Designing a nanobody against a GntR family transcriptional regulator

The target is a GntR family transcriptional regulator: MLFRVDPASSVPLGDQIAACVRGALADGSAEPGERLPAARELADSLGVNVHTVLRGYQRLREEGLIELRRGRGAVIVPGVAAPDRARLVSRLREAAAEARELGLTEAEFLELARTSLS

The starting nanobody is: EVQLVESGGGLVQPGRSLTLSCAASGFISRRAIFGWYRQAPGKQRELVAAIQGGSTYYADSVKGRFTISRDNAKNSIYLQMNSLRPEDTALYYCARAFFFSGVYVASVWGQGTQVTVSS

Here is the predicted structure of the unmutated complex.
Amino acid sequence: MLFRVDPASSVPLGDQIAACVRGALADGSAEPGERLPAARELADSLGVNVHTVLRGYQRLREEGLIELRRGRGAVIVPGVAAPDRARLVSRLREAAAEARELGLTEAEFLELARTSLS
Amino acid sequence: EVQLVESGGGLVQPGRSLTLSCAASGFISRRAIFGWYRQAPGKQRELVAAIQGGSTYYADSVKGRFTISRDNAKNSIYLQMNSLRPEDTALYYCARAFFFSGVYVASVWGQGTQVTVSS
């Protein structure tokens, strides 16, 4: 499913950008080891502040899906596991949204996750 | 890393056809997005056509005249340009692109091939 950046959405623009990258990795339109567009190029093309793109790229880095390389910018983590990791992160974000709807605290959600791994 | 090399440009008369080729080296996913862009003298680079799998996009100015295609076996992307007009004169670039919120954004460019349409 193609994610669109929507300034009118309640979802922060940086999170929308991150979701686009995860979706591209999951469906194979982006590959492990590929370079993403430069943050300024993407920001200019989308008509958003470059900080918004950088927050999205930082989220992806925290999730282990991209890395910063000197002279290369944002690069998708190499290796065959990256598409599956992107799918896992997407599922976790969906589950977290459901947990918030149910009124779970962060501690309660983390305990469910911990129990699920045992 | 993907590297892109365009060929097939040249000087042609209005109403004639040309086929541009883009040889891609390195990694190529069947689902990767590729585009053809052009830049006329004194103008901004503009997207002309894009392809992802079987899906295509065309700028209004070329719709019905240009066809983008991809040969996965040859790692090549083609632009068939029919009914050429003087305003199609430009440096044509092949690009590896990503799609964000209705916009194609290039991450890798070729060096370009010149197309000149003149009497």

Nothing here is measured in an assay: structures and binding outcomes alike are computed predictions.

Does p.Arg96Phe with p.Val105Leu give stronger binding than the template, our best design so far and at present the starting nanobody? No, predicted binding weakens greatly. In the template's CDR3 loop, Arg96 forms a salt bridge with target Glu34 and a hydrogen bond to the backbone of target Ser29, while Val105 rests against target Pro37, Leu42 and Ser45. Phenylalanine cannot supply those polar bonds, but the variant has no reliable pose and neither substitution can be blamed alone.

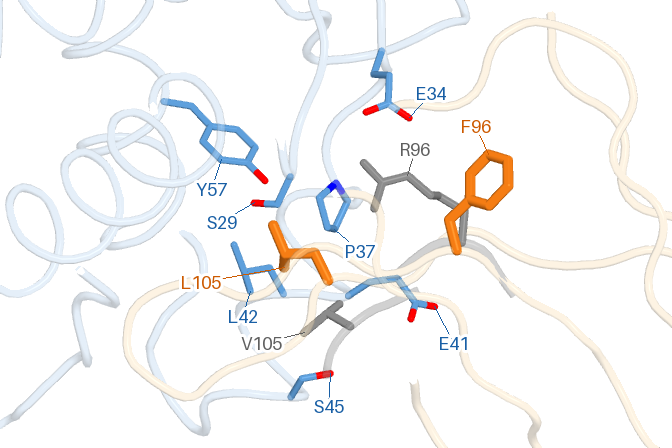
Substitutions p.Arg96Phe and p.Val105Leu are laid onto the template's pose near target Ser29, Glu34, Pro37 and Leu42, with old side chains gray, new ones orange and target residues blue. Here and below, any dashes link polar atoms that lie close in one sampled model; only those that persist from model to model count as bonds in the text.

What is p.Val103Ser likely to do to binding? It is predicted to diminish it. The binder's Val103, in CDR3, lies against Ser45 and Leu46 of a target helix, whereas serine only grazes Ser45. A smaller, polar side chain probably leaves that leucine poorly covered.

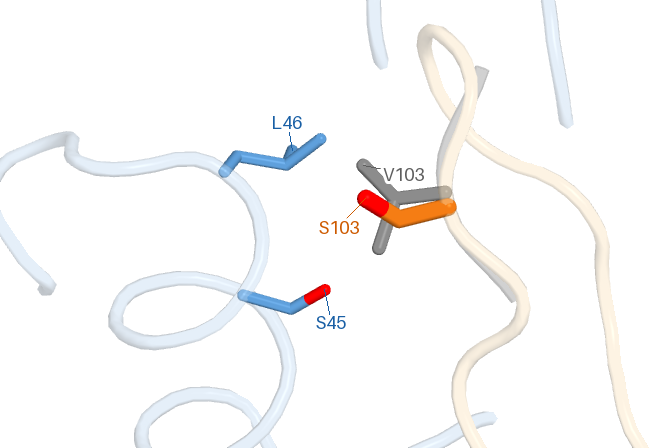
Substitution p.Val103Ser is shown beside target Ser45 and Leu46.

Before p.Phe27Arg, p.Phe99Leu and p.Ser107Ala go on an order sheet together, do they hurt binding? No, they are predicted to help, and this variant becomes the template. In CDR3, Ala107 contacts target Leu36 as well as Pro37, and Leu99 keeps phenylalanine's contact with target Leu2. In CDR1, Arg27 largely gives up the packing against target Glu31 and Glu34, and the binder's Glu1 loses its salt bridge with target Arg35. Alanine may suit its nonpolar neighbours, though this step does not isolate it.

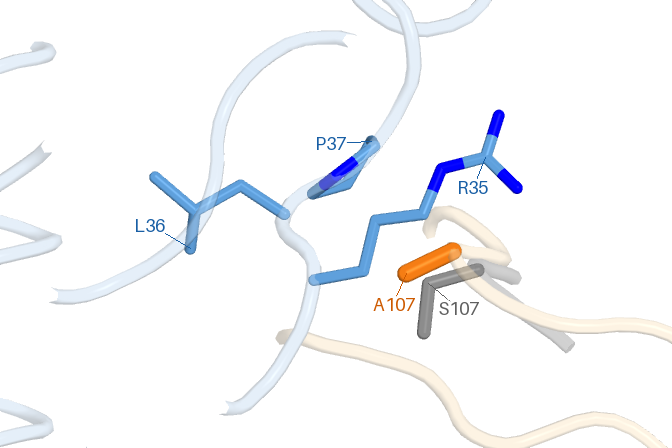
Substitution p.Ser107Ala is shown with target Arg35, Leu36 and Pro37.

Is the variant with p.Phe98Ile, p.Ala106Gly and p.Ala107Phe a stronger binder than the template, or a weaker one? It is modelled as far weaker, with no dependable placement. In the template's CDR3, Phe98 covers target Ala30, Leu36 and Pro37, Ala107 shares the latter two, and Ala106 scarcely reaches the target. Losing a ring, loosening the loop with glycine and crowding position 107 could each contribute.

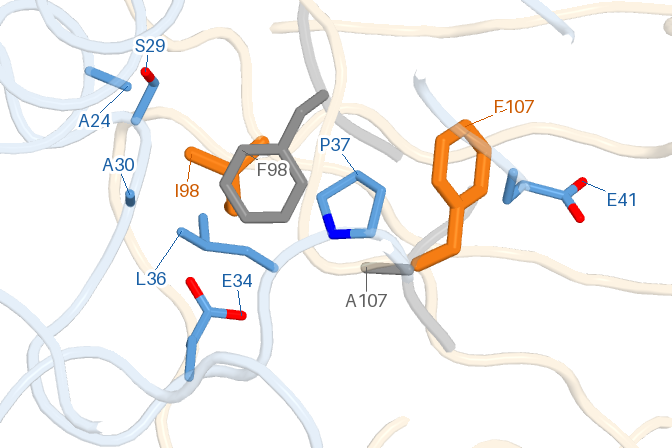
Substitutions p.Phe98Ile and p.Ala107Phe are laid onto the template's pose near target Ala30, Leu36 and Pro37.

Does p.Ala32Ser with p.Ala107Ser weaken binding? No, predicted binding looks about the same, and the template stays. Position 32 in CDR1 brushes target Ser29 either way. The binder's Ser107 keeps alanine's packing and adds hydrogen bonds to the backbone of target Arg35, while its Arg27 reaches target Pro32 and Gly33. These added contacts bring no evident benefit.

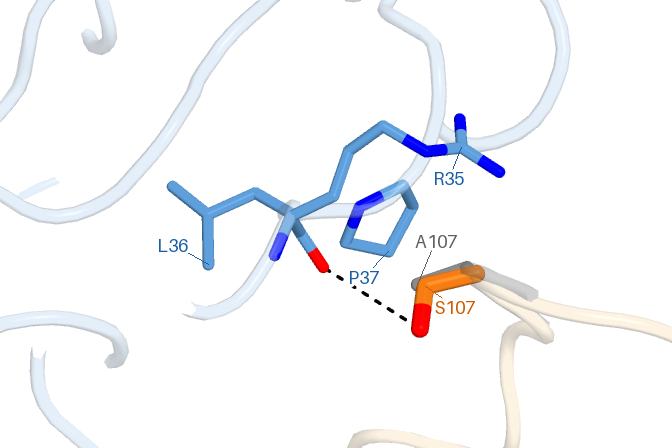
Substitution p.Ala107Ser is shown with target Arg35, Leu36 and Pro37.

Do p.Gln52Phe and p.Val105Leu together bring stronger binding? No, computed binding weakens sharply, and no trustworthy pose emerges. The template's Gln52, in CDR2, hardly meets target Ser29, but its Val105 sits among target Pro37, Glu41, Leu42 and Ser45. Leucine may be too long for that space, although both of its appearances come with another substitution.

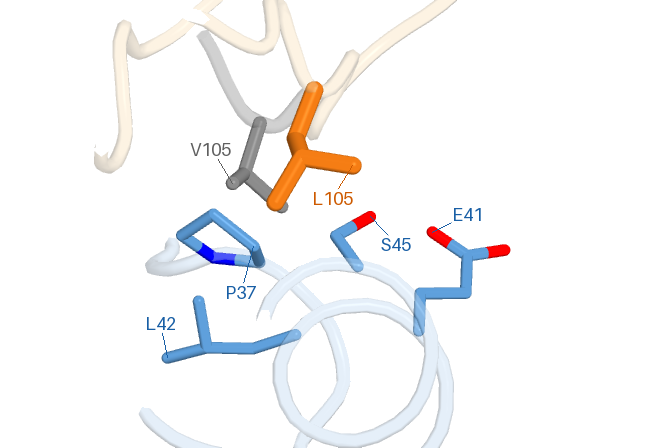
Substitution p.Val105Leu is shown among target Pro37, Glu41, Leu42 and Ser45.

What are p.Ile28Glu, p.Ser29Asp and p.Arg96Tyr likely to do together? They are predicted to diminish binding severely, leaving the pose uncertain. The template's Ile28 skims target Glu31, and its Ser29 leans on that glutamate while bonding to the backbone of target Gly28. New negative charges here may repel Glu31, and tyrosine cannot reproduce the salt bridge from binder Arg96 to target Glu34.

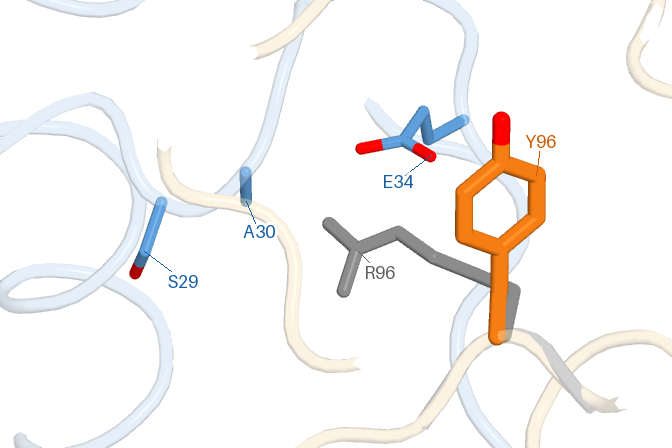
Substitution p.Arg96Tyr is laid onto the template's pose near target Ser29, Ala30 and Glu34.

Suppose p.Val105Trp is up for ordering: does it hurt binding? Yes, predicted binding suffers badly, and the variant cannot be placed with confidence. The binder's valine fits between target Pro37 and the helix carrying Glu41, Leu42 and Ser45. This lone substitution suggests a space too tight for a large side chain, consistent with both leucine variants.

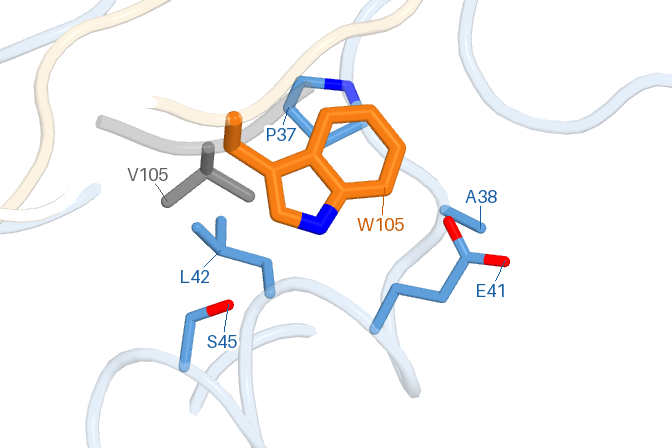
Substitution p.Val105Trp is shown among target Pro37, Ala38, Glu41, Leu42 and Ser45.

Which describes the variant with p.Arg27Ser and p.Ser101Asn, a stronger binder or a weaker one? A stronger one, by prediction, and it becomes the template. In CDR3, Ser101 touches target Val5 and bonds to its backbone, whereas the longer Asn101 hydrogen-bonds to target Gln16. Binder position 27 remains marginal, and the binder's Glu1 regains its salt bridge with target Arg35. Either substitution could account for the gain.

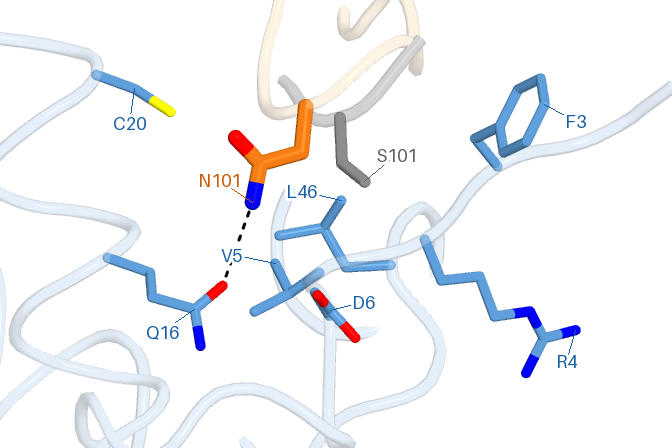
Substitution p.Ser101Asn is shown near target Phe3, Arg4, Val5 and Gln16.

Does p.Ala32Thr with p.Ala107Trp weaken binding? Yes, the predicted loss is large. The binder's Thr32 makes only glancing contacts, as alanine does. Its Trp107 keeps target Pro37 but trades target Leu36 for Glu34, and binder Ser29 stops packing against target Glu31. The added bulk may shift the loops, though we cannot tell which substitution matters more.

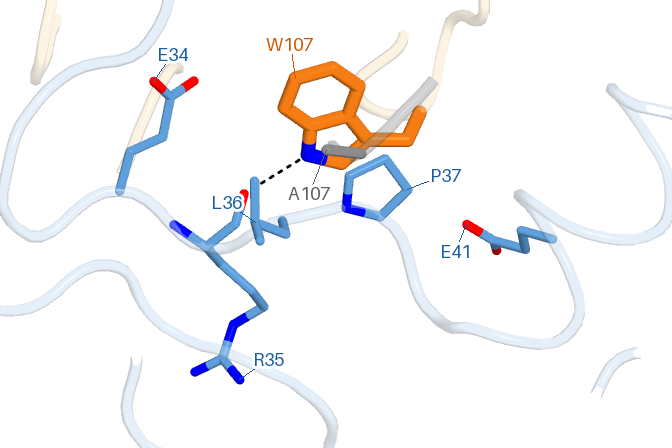
Substitution p.Ala107Trp is shown with target Glu34, Arg35, Leu36 and Pro37.

Do p.Phe98Leu, p.Phe100Trp and p.Gly102Arg give stronger binding than the template? No, modelled binding falls steeply, with no settled pose. The template's Phe100 nestles among target Ile17, Cys20, Val21, Pro37, Leu42 and Leu46, a hydrophobic pocket that tryptophan may overfill. The variant also loses the ring covering target Ala30 and Leu36, and puts a long, charged side chain where glycine just skirts target Phe3. Their separate effects are unknown.

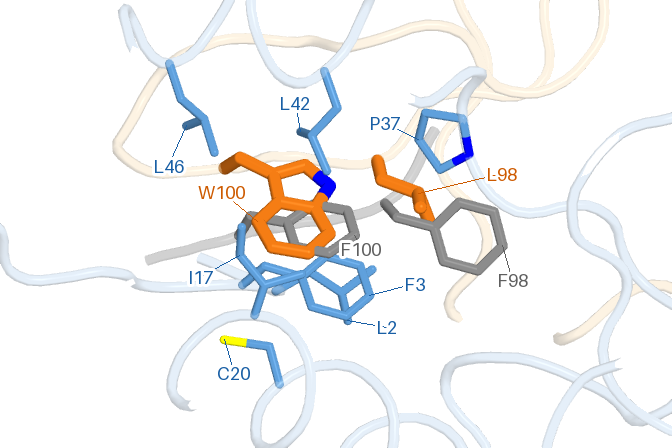
Substitutions p.Phe100Trp and p.Phe98Leu are shown near target Ile17, Cys20, Pro37, Leu42 and Leu46.

What should we expect from p.Ala107Gln? Much weaker binding is predicted. The binder's Ala107 lies against target Leu36 and Pro37 and, in this template, bonds through its backbone to target Arg35. Glutamine touches Arg35 and Pro37 but loses that bond and Leu36, while binder Arg31 loses its salt bridge with target Asp27. A small side chain seems necessary for the loop to sit close.

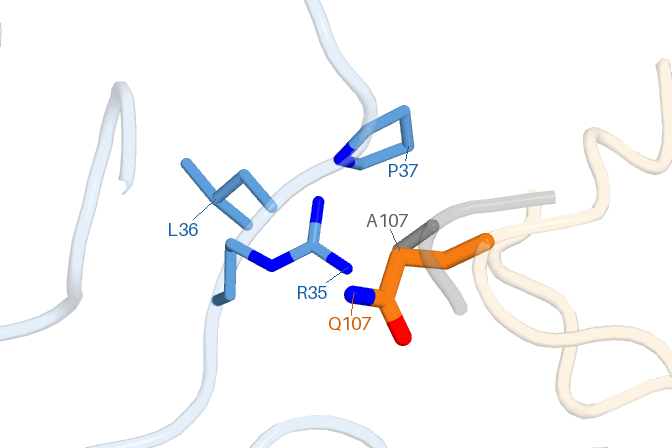
Substitution p.Ala107Gln is shown with target Arg35, Leu36 and Pro37.

Before anyone orders p.Ser29Tyr with p.Val108Tyr, does the pair hurt binding? Yes, binding is predicted to suffer. The binder's Tyr29 exchanges serine's bond to target Gly28 for bonds to target Glu34 and the backbone of Glu31. In CDR3, Tyr108 presses on target Arg35, which valine hardly reaches, but Ala107 loses its backbone bond there. The new contacts may not repay the ones they displace.

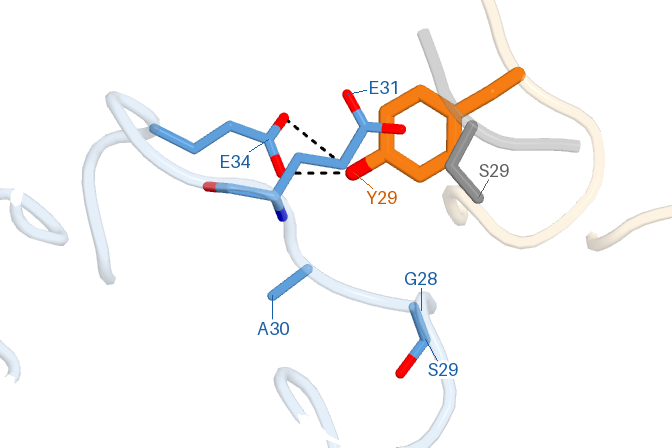
Substitution p.Ser29Tyr is shown near target Gly28, Glu31 and Glu34.

Is the p.Asn101Ile variant a stronger binder than the template, or a weaker one? It is computed to be stronger, and becomes the template. Asparagine's hydrogen bond to target Gln16 gives way to packing against target Phe3, Val5 and Gln16. This partly nonpolar patch apparently rewards hydrophobic coverage, even though binder Arg31 loses its salt bridge with target Asp27.

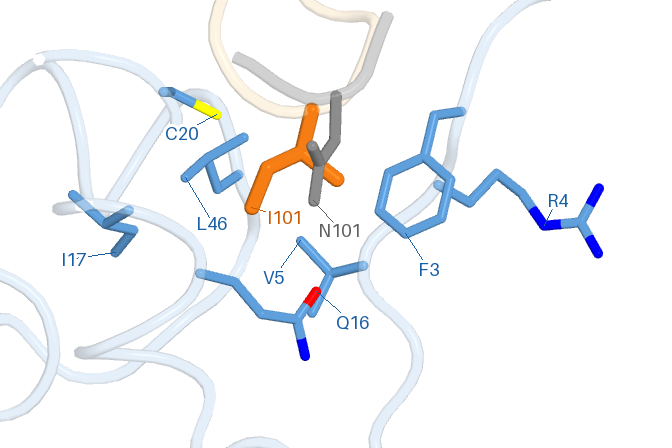
Substitution p.Asn101Ile is shown near target Phe3, Val5, Gln16 and Ile17.

Does p.Ala32Asn weaken binding? Yes, and greatly, according to the prediction. The binder's Ala32 only brushes target Ser29, and asparagine makes no lasting contact. Nearby, however, binder Ser29 loses its hydrogen bonds to target Gly28 and Glu31, along with its packing. The larger residue probably acts indirectly, by disturbing the shape of CDR1.

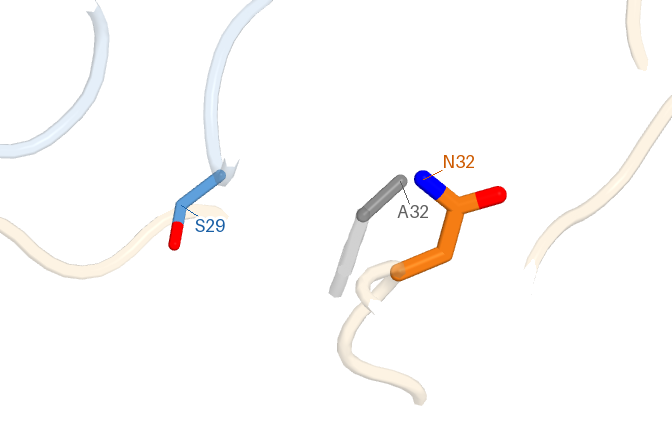
Substitution p.Ala32Asn is shown beside target Ser29.

Does p.Arg31His with p.Phe100Leu strengthen binding? No, predicted binding is far weaker. In CDR1, His31 keeps contact with target Ser29 but lacks arginine's bond to the backbone of target Asp27. In CDR3, Leu100 retains target Cys20, Pro37 and Leu42 but loses Ile17, Val21 and Leu46. Although binder Ile101 picks up target Ile17 and Cys20, both an underfilled pocket and the lost bond may be costly.

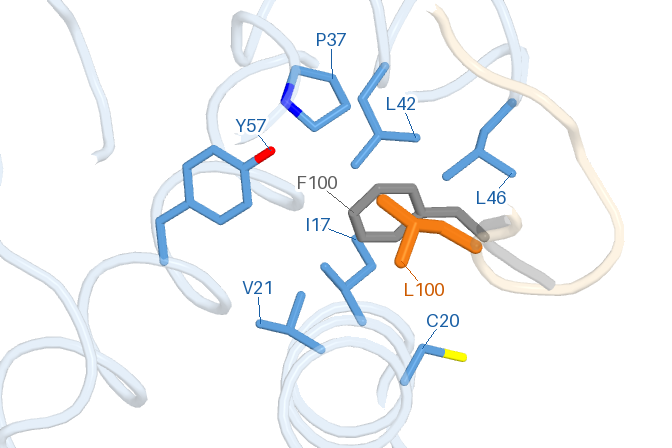
Substitution p.Phe100Leu is shown among target Ile17, Cys20, Val21, Pro37, Leu42 and Leu46.

What are p.Arg30Ser, p.Phe100Ile and p.Ile101Ser likely to do to binding? They are expected to diminish it greatly. Position 30 in CDR1 has no stable target contact before or after. The binder's Ile100 loses the same pocket residues as leucine does, and its Ser101 touches target Arg4 and Val5 while giving up Phe3 and Gln16. Reduced hydrophobic coverage is a plausible cause, though the substitutions are not separated.

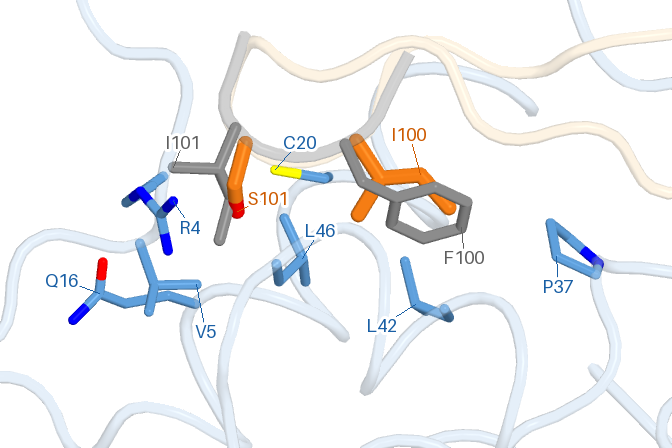
Substitutions p.Phe100Ile and p.Ile101Ser are shown near target Val5, Gln16, Cys20, Pro37 and Leu42.

The best design is therefore the template left by the p.Asn101Ile step. Relative to the start it carries p.Phe27Ser, p.Phe99Leu, p.Ser101Ile and p.Ser107Ala, and it is predicted to bind far better, with a confidently modelled interface.

Its sequence is: EVQLVESGGGLVQPGRSLTLSCAASGSISRRAIFGWYRQAPGKQRELVAAIQGGSTYYADSVKGRFTISRDNAKNSIYLQMNSLRPEDTALYYCARAFLFIGVYVAAVWGQGTQVTVSS

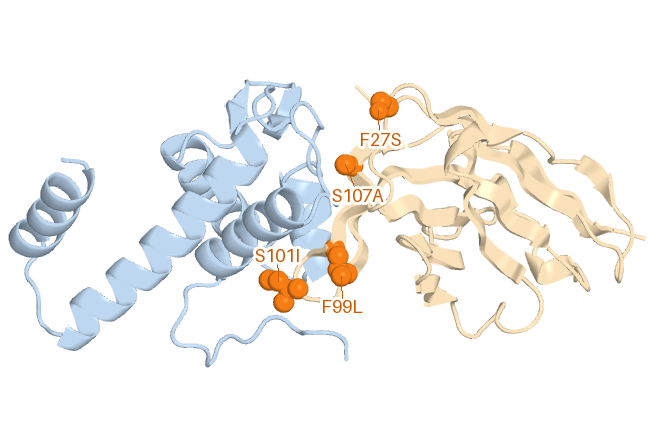
The whole final complex shows the target in pale blue and the binder in pale orange, with side chains that differ from the start as orange spheres.

So what does this target want from a binder? The predictions favor a hydrophobic CDR3 with closely fitted side chains: Phe98 over target Ala30, Leu36 and Pro37, Phe100 in the pocket between the target's helices, Ile101 against target Phe3, Val5 and Gln16, and compact valines at 103 and 105 along the target helix bearing Ser45. Binder position 107 does best when small, as alanine or serine. At the polar edge, the favored designs keep binder Arg96 paired with target Glu34, and binder Ser29 and Arg31 bonded to the target's backbone, with a small residue at 32. The case for keeping those polar residues and the two phenylalanines rests on combined substitutions, so it is less direct.

The predictions disfavor bulk at binder positions 32, 105 and 107, serine at 103, and combinations that replace Phe98, Phe100 or Arg96 or bring acidic side chains near target Glu31. They favor side chains that fit the available space over ones that merely add contacts.